Our starting design is a 116-residue nanobody that lays its CDR2 along a strand of the target, a bacterial YgiT-type zinc finger domain-containing protein.

Target sequence: MSNNKTKYDYGKCHVCGEQMEERQIKQDFWLKGSLVVIEGVPAGVCPQCGEKVVRAEVGRQLATLVGNVKRARKARTISVPVLRYAKEVA

Starting design: QLQLVESGGGLVQAGGSMRLSCAASGSISNYIVGWHRQAPGKQRELVAAIKGDFLAYDDSVKGRFTISRDNTKNTVYLQMNSLKVEDTAVYYCARFDYDYDGSYYWGQGTQVTVSS

The two are predicted to dock like this:
Amino acid sequence: MSNNKTKYDYGKCHVCGEQMEERQIKQDFWLKGSLVVIEGVPAGVCPQCGEKVVRAEVGRQLATLVGNVKRARKARTISVPVLRYAKEVA
Amino acid sequence: QLQLVESGGGLVQAGGSMRLSCAASGSISNYIVGWHRQAPGKQRELVAAIKGDFLAYDDSVKGRFTISRDNTKNTVYLQMNSLKVEDTAVYYCARFDYDYDGSYYWGQGTQVTVSS
Repeated sequence: MSNNKTKYDYGKCHVCGEQMEERQIKQDFWLKGSLVVIEGVPAGVCPQCGEKVVRAEVGRQLATLVGNVKRARKARTISVPVLRYAKEVA
Repeated sequence: QLQLVESGGGLVQAGGSMRLSCAASGSISNYIVGWHRQAPGKQRELVAAIKGDFLAYDDSVKGRFTISRDNTKNTVYLQMNSLKVEDTAVYYCARFDYDYDGSYYWGQGTQVTVSS
């Protein structure tokens, strides 16, 4: 039989009142001249407006990860193009 | 040099409501800003935090507390409903600094006392 565990109830979105759905999300953090992305973050997500809620334990863990990003020397990287509006619209 | 000033605390009966405000002297956009609390003899603990449309709540306050912000006023709010005696604490506003050492800027705190 399945494990005897209960899904965490993220409750309803305080903006639009929809039941929050548990998902794993990507969260980006802009540091001094760099971008850090943390994948697999367990969160409640409003299916209507996209508001994201995590438990405080998860939030604390994210802050720790971001604060220690220099220790992530083996982290997977992605290439992100950076465009300048004035040059692209001309 | 960032200053965070909390206000709105005080005495309230259990079951009551209270709204805390945290005015920042600098930008809070693109930072994690939130509320921590410290009851006498206990460690300071995270209550709620906000970054953009990303929110965090402690399990014990979920459904009772709502964090929000007004970017035009550089102010973060904590709406506290259905208050319990165990919510009694000094509430601190904090901004998390991403500069690779992971430090926080803290306010001076505001006392919230919930009487039965």

Every structure and every effect on binding here comes from computation, not experiment. Numbering runs sequentially along each chain, not by an antibody scheme, and substitutions are always in the binder.

Binder Asp53, Leu55 and Tyr57 make backbone hydrogen bonds with target Lys52, Val54 and Ala56. Nearby, binder Ile32, Phe96 and Tyr98 cover a nonpolar patch formed by target Phe29, Leu31, Ala63 and Val66.

Do L55K, F96L and Y98S leave predicted affinity intact? Leu55 rests against target Glu51 and Val53. In CDR3, Phe96 meets target Ala63, and Tyr98 meets target Phe29, Leu31 and Val66.

Result: No, predicted affinity drops sharply. The variant cannot be placed reliably, so its contacts are unknown, though losing nonpolar surface is a plausible cause.

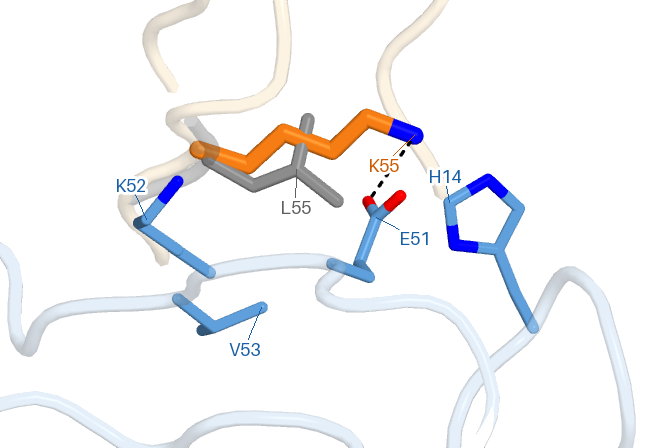
L55K is shown with the old side chain gray, the new one orange, and target His14, Glu51, Lys52 and Val53 blue. Each close-up shows one of several predicted models, with close polar atoms joined by dashes; the discussion ignores those that don't recur across predictions.

What is the computed effect of A56Y, Y57D and Y100H on binding? Ala56 and Tyr57 lie against target Val54 and Val53 respectively, while Tyr100 in CDR3 grazes target Lys70.

Result: Negative, and strongly so. No dependable complex emerges. Added bulk and charge beside the target's valines may disturb the strand pairing.

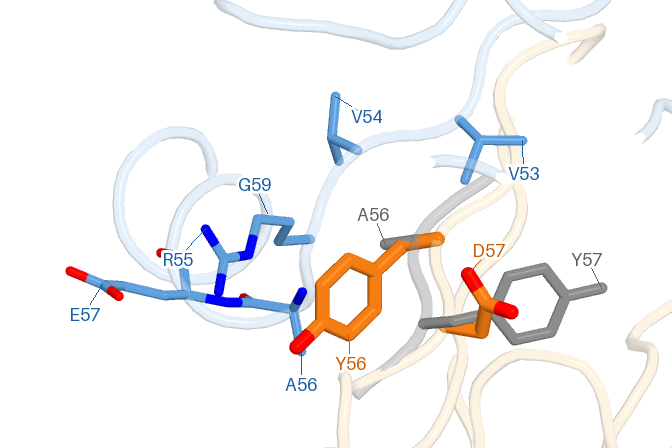
A56Y and Y57D are laid onto the earlier design's pose, near target Val53, Val54 and Ala56.

Which direction does predicted binding move with K51H, D53Q and Y57G? In CDR2, Lys51 touches target Phe29 and hydrogen-bonds to the backbone of target Asp28. Asp53 forms a salt bridge with target Lys52, and Tyr57 covers target Val53.

Result: Downward, with the binder's placement uncertain. Glutamine lacks the charge for a salt bridge, and glycine may loosen the paired strand.

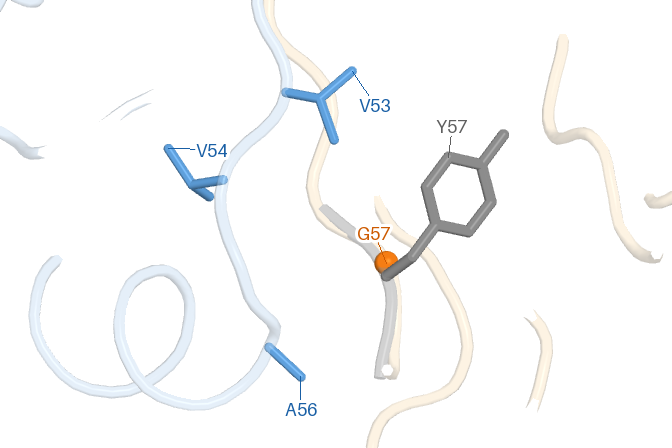
Y57G appears beside target Val53, Val54 and Ala56.

In your view, do Y57W, F96N and D101S make the modelled binder stick better? Tyr57 pairs with the target strand, Phe96 meets target Ala63, and Asp101 in CDR3 brushes target Gly67.

Result: No, predicted binding is much worse, and no trustworthy arrangement is found. Tryptophan may fit poorly, or asparagine may be too polar for the target helix.

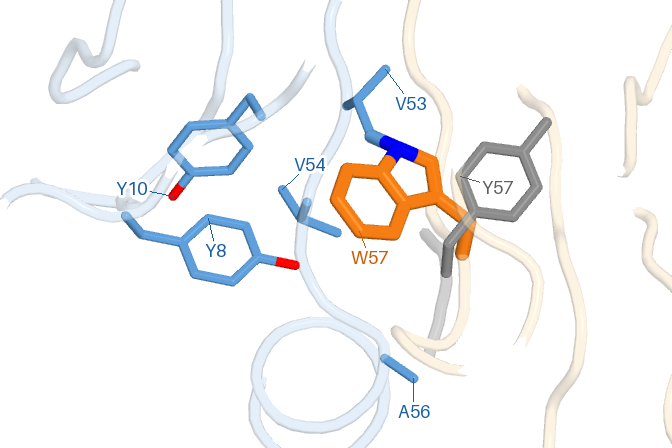
Y57W appears with target Tyr8, Tyr10, Val53 and Val54.

Can you say whether K51H, L55T and D101G hurt or help predicted binding? Lys51 contacts target Asp28 and Phe29, Leu55 leans on target Glu51 and Val53, and Asp101 skims target Gly67.

Result: They help greatly, and this variant replaces the start as the working design. His51 keeps lysine's contacts, and Gly101 stays peripheral. Thr55 gives up leucine's packing but preserves the pairing and adds a hydrogen bond to the backbone of target Lys52. Target Phe29 now meets binder Phe54 instead of Tyr98. Threonine favors strands and may steady this one, though no substitution can be credited alone.

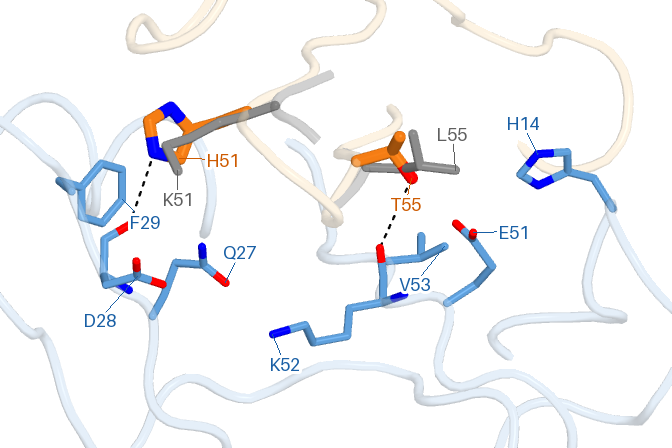
L55T and K51H appear with target Asp28, Phe29, Glu51, Lys52 and Val53.

May I ask whether D53Q, F54S and G101S are bad news for predicted binding? Asp53 pairs with the charge of target Lys52, Phe54 nestles among target Gln27, Phe29, Lys52, Val54 and Leu62, and Gly101 grazes target Gly67 and Asn68.

Result: Yes, very bad news. Gln53 loses the salt bridge, Ser54 offers only a hydrogen bond to target Gln27, and Ser101 remains marginal. That bond probably cannot repay the lost packing and charge attraction.

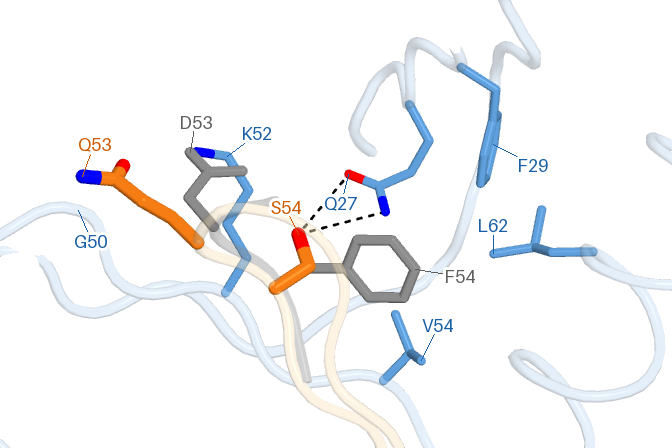
F54S and D53Q appear with target Gln27, Phe29, Lys52, Val54 and Leu62.

Does predicted affinity survive I32W, F54R and Y98I intact? Ile32 in CDR1 touches target Phe29 and Ala63, Phe54 sits between target Gln27 and Val54, and Tyr98 covers target Leu31 and Val66.

Result: No, it falls steeply. The geometry is unresolved, but arginine's charge may be costly in a partly nonpolar site.

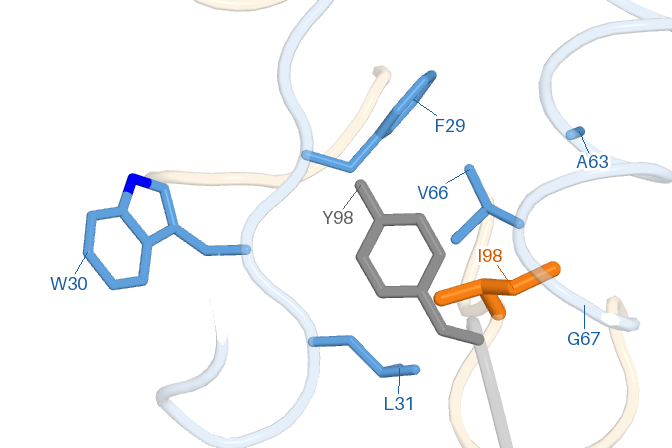
Y98I appears with target Phe29, Leu31 and Val66.

How do H51F, Y98L and G101P affect computed binding? His51 bonds to the backbone of target Asp28 and touches target Phe29, Tyr98 meets target Leu31 and Val66, and Gly101 skirts the target helix.

Result: Negatively, by a wide margin, leaving no credible placement. Phenylalanine cannot make histidine's hydrogen bond, and proline may distort CDR3.

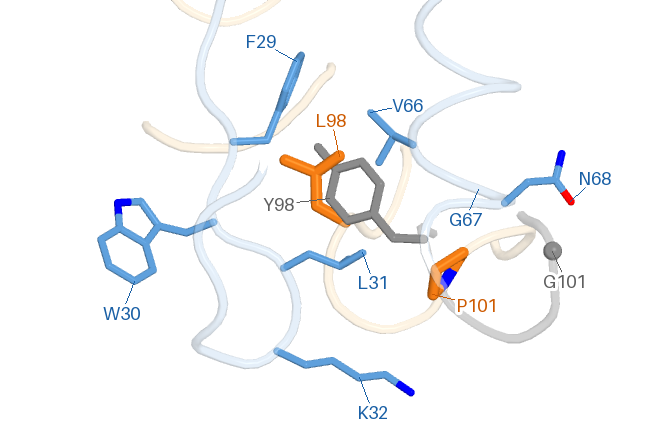
Y98L and G101P appear with target Leu31, Val66, Gly67 and Asn68.

Which way does modelled binding go with N30V, A56L and Y98S? Asn30 in CDR1 brushes target Trp30, Ala56 abuts target Val54, and Tyr98 lies over target Leu31 and Val66.

Result: Far downward. With no reliable structure to inspect, we can only suspect that leucine crowds the strand or that serine reaches too little of the patch.

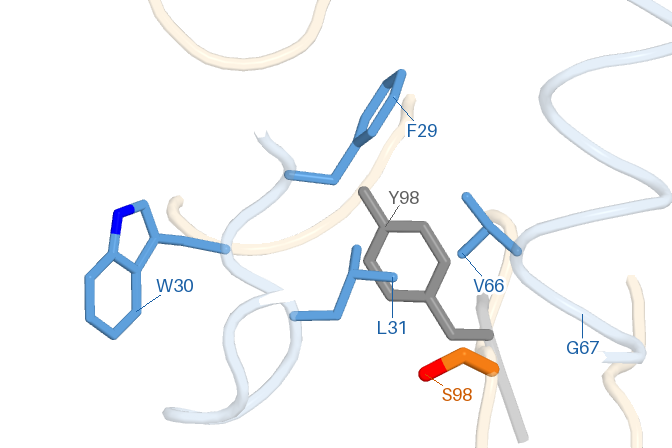
Y98S appears with target Trp30, Leu31 and Val66.

Would you expect A56W, Y57M and Y98E to make the modelled binder stick better? Ala56 and Tyr57 contact the target strand's valines, and Tyr98 contacts target Leu31 and Val66.

Result: No, predicted binding is far weaker, and the binder finds no convincing position. Bulk at 56 is again a suspect, as is a charge beside the nonpolar patch.

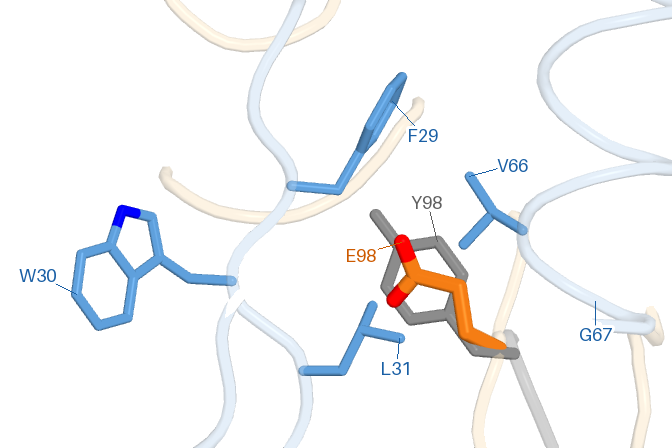
Y98E is laid onto the earlier design's pose, near target Phe29, Leu31 and Val66.

Do H51R, T55L and Y98L hurt or help computed binding? His51 and Thr55 hydrogen-bond to the target backbone at Asp28 and Lys52 respectively, while Tyr98 rests on target Leu31 and Val66.

Result: They hurt. Arg51 makes only glancing contacts, and Leu55 regains its packing but loses threonine's extra bond. Leu98 covers target Phe29, Leu31 and Val66, yet binder Ile32 and Phe54 lose hold of target Phe29. The missing hydrogen bonds may outweigh the added packing.

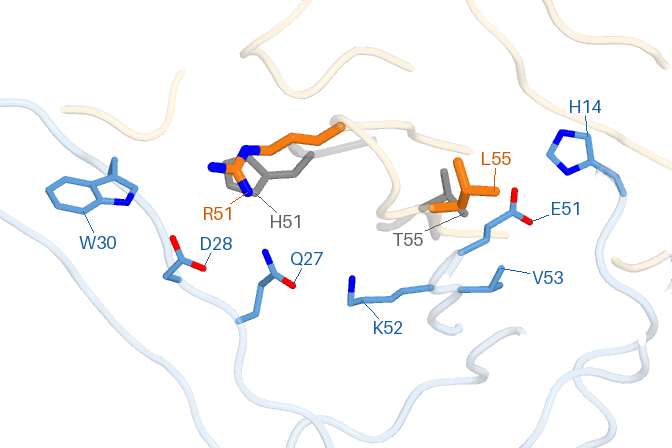
T55L and H51R appear with target Asp28, Glu51, Lys52 and Val53.

Are A56L, Y98I and D99Q bad news for predicted binding? Ala56 touches target Val54, Tyr98 touches target Leu31 and Val66, and Asp99 in CDR3 forms a salt bridge with target Lys32.

Result: Yes, the predicted loss is large, and the new contacts cannot be established. Crowding at 56 and removal of the charge at 99 could both contribute.

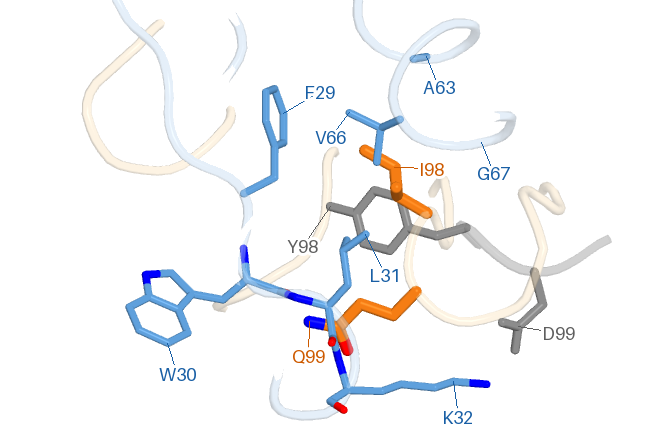
Y98I and D99Q are laid onto the earlier design's pose, near target Leu31, Lys32 and Val66.

Do I32W, T55Y and Y98H leave computed affinity intact? Ile32 meets target Phe29 and Ala63, Thr55 bonds to target Lys52 and Val54, and Tyr98 meets target Leu31 and Val66.

Result: No, it drops. Trp32 keeps target Phe29 but loses Ala63, while His98 retains tyrosine's partners. Tyr55 trades threonine's extra bond for packing against target Glu51 and Val53, and binder Ala56 loses target Val54. The larger rings may shift the fit.

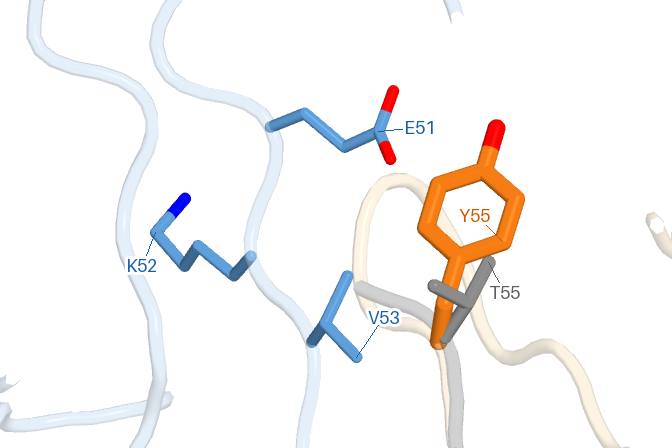
T55Y appears beside target Glu51, Lys52 and Val53.

What, is the predicted effect of F54L, Y98N and Y100S on binding? Phe54 contacts target Gln27, Phe29, Lys52, Val54 and Leu62. Tyr98 covers target Leu31 and Val66, and Tyr100 has no lasting partner.

Result: Positive, and strongly so, making this the working design. Leu54 keeps target Gln27, Lys52 and Val54. Asn98 holds tyrosine's contacts and adds a hydrogen bond to target Ser34. Binder Asn30 now settles against target Leu31 and Lys32, pairing backbones with the latter. Smaller side chains may let CDR1 approach, though their separate contributions are unknown.

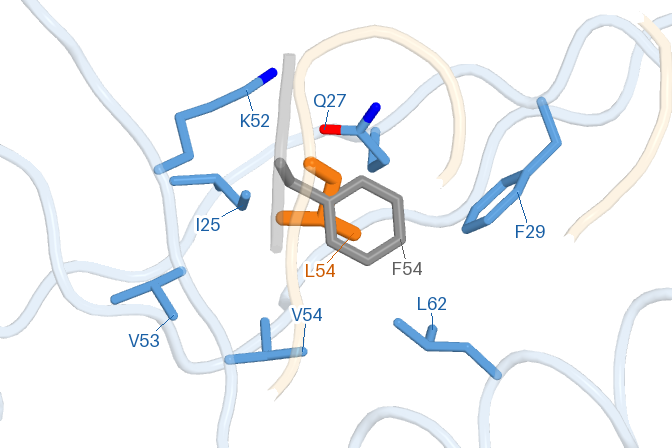
F54L appears with target Gln27, Phe29, Lys52, Val54 and Leu62.

In which direction do S29K, D53L and D58L move predicted binding? Ser29 in CDR1 grazes target Trp30, and Asp58 in CDR2 grazes target Ala56. Asp53 has a hydrogen bond to target Gln27 and a salt bridge to target Lys52.

Result: Downward. Lys29 finds no stable partner, Leu53 makes only a backbone bond with target Lys52, and Leu58 leans on target Ala56. Binder Asn98 also loses its bond to target Ser34. The new packing probably fails to replace the polar contacts.

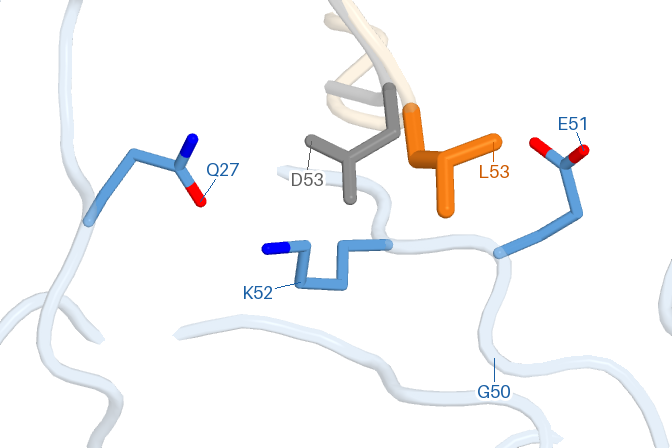
D53L appears with target Gln27, Glu51 and Lys52.

What is your view: do Y31W, N98D and Y104R make the modelled binder stick better? Tyr31 in CDR1 rests on target Lys32, Asn98 engages target Leu31, Ser34 and Val66, and Tyr104 in CDR3 skims target Ala63.

Result: No, predicted binding worsens. Trp31 and Arg104 make no persistent contact. Asp98 leaves asparagine's partners for a salt bridge with target Lys32, while binder Asn30 loses target Leu31 and Lys32. The new bridge may come at CDR1's expense.

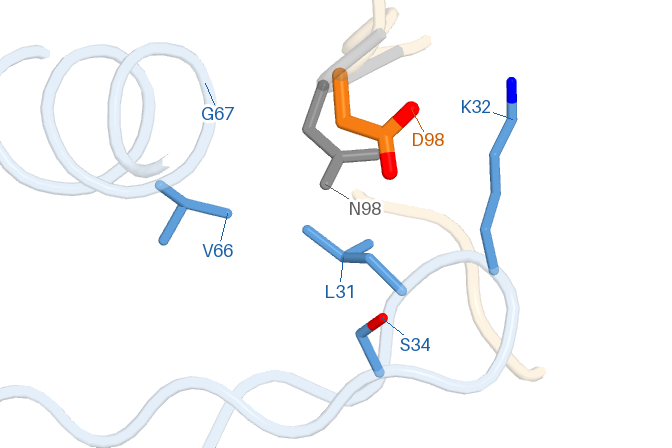
N98D appears with target Leu31, Lys32, Ser34 and Val66.

The best design overall therefore carries K51H, F54L, L55T, Y98N, Y100S and D101G. Its interface is modelled with confidence, and its predicted binding is far better than the start's.

Final design: QLQLVESGGGLVQAGGSMRLSCAASGSISNYIVGWHRQAPGKQRELVAAIHGDLTAYDDSVKGRFTISRDNTKNTVYLQMNSLKVEDTAVYYCARFDNDSGGSYYWGQGTQVTVSS

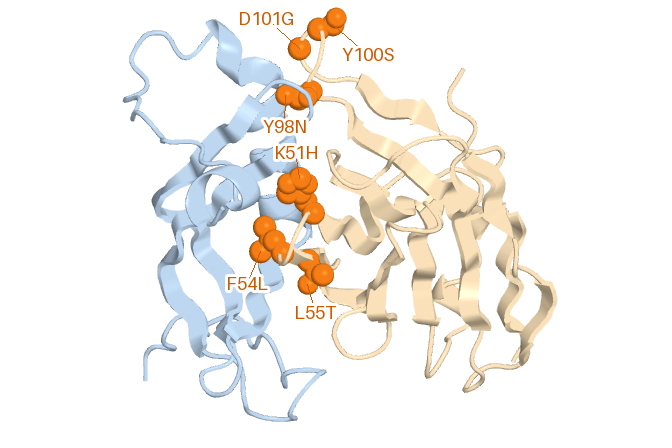
The final complex shows the target in pale blue and the binder in pale orange, with side chains that differ from the start as orange spheres.

So what does this target want? The predictions favor a CDR2 paired with the target backbone from Lys52 to Ala56, with aspartate at binder position 53 for the salt bridge, a nonpolar side chain at 54 (leucine suffices), hydrogen-bonding threonine at 55, small alanine at 56 and tyrosine at 57. Framework Asp59 and Lys62 extend the interface to target Arg55 and Tyr8 through Tyr10.

They also favor binder Ile32 and Phe96 over the nonpolar patch, bordered by compact polar residues: binder His51 bonding to the backbone of target Trp30, Asn30 to that of target Lys32, and Asn98 to target Ser34.

Because the substitutions come in groups, the warnings are inferences. The predictions disfavor enlarging binder position 32 or 56, replacing Tyr57 or Phe96, removing the charge at 53, putting serine or arginine at 54, and placing a long side chain at 55 or an acid at 98.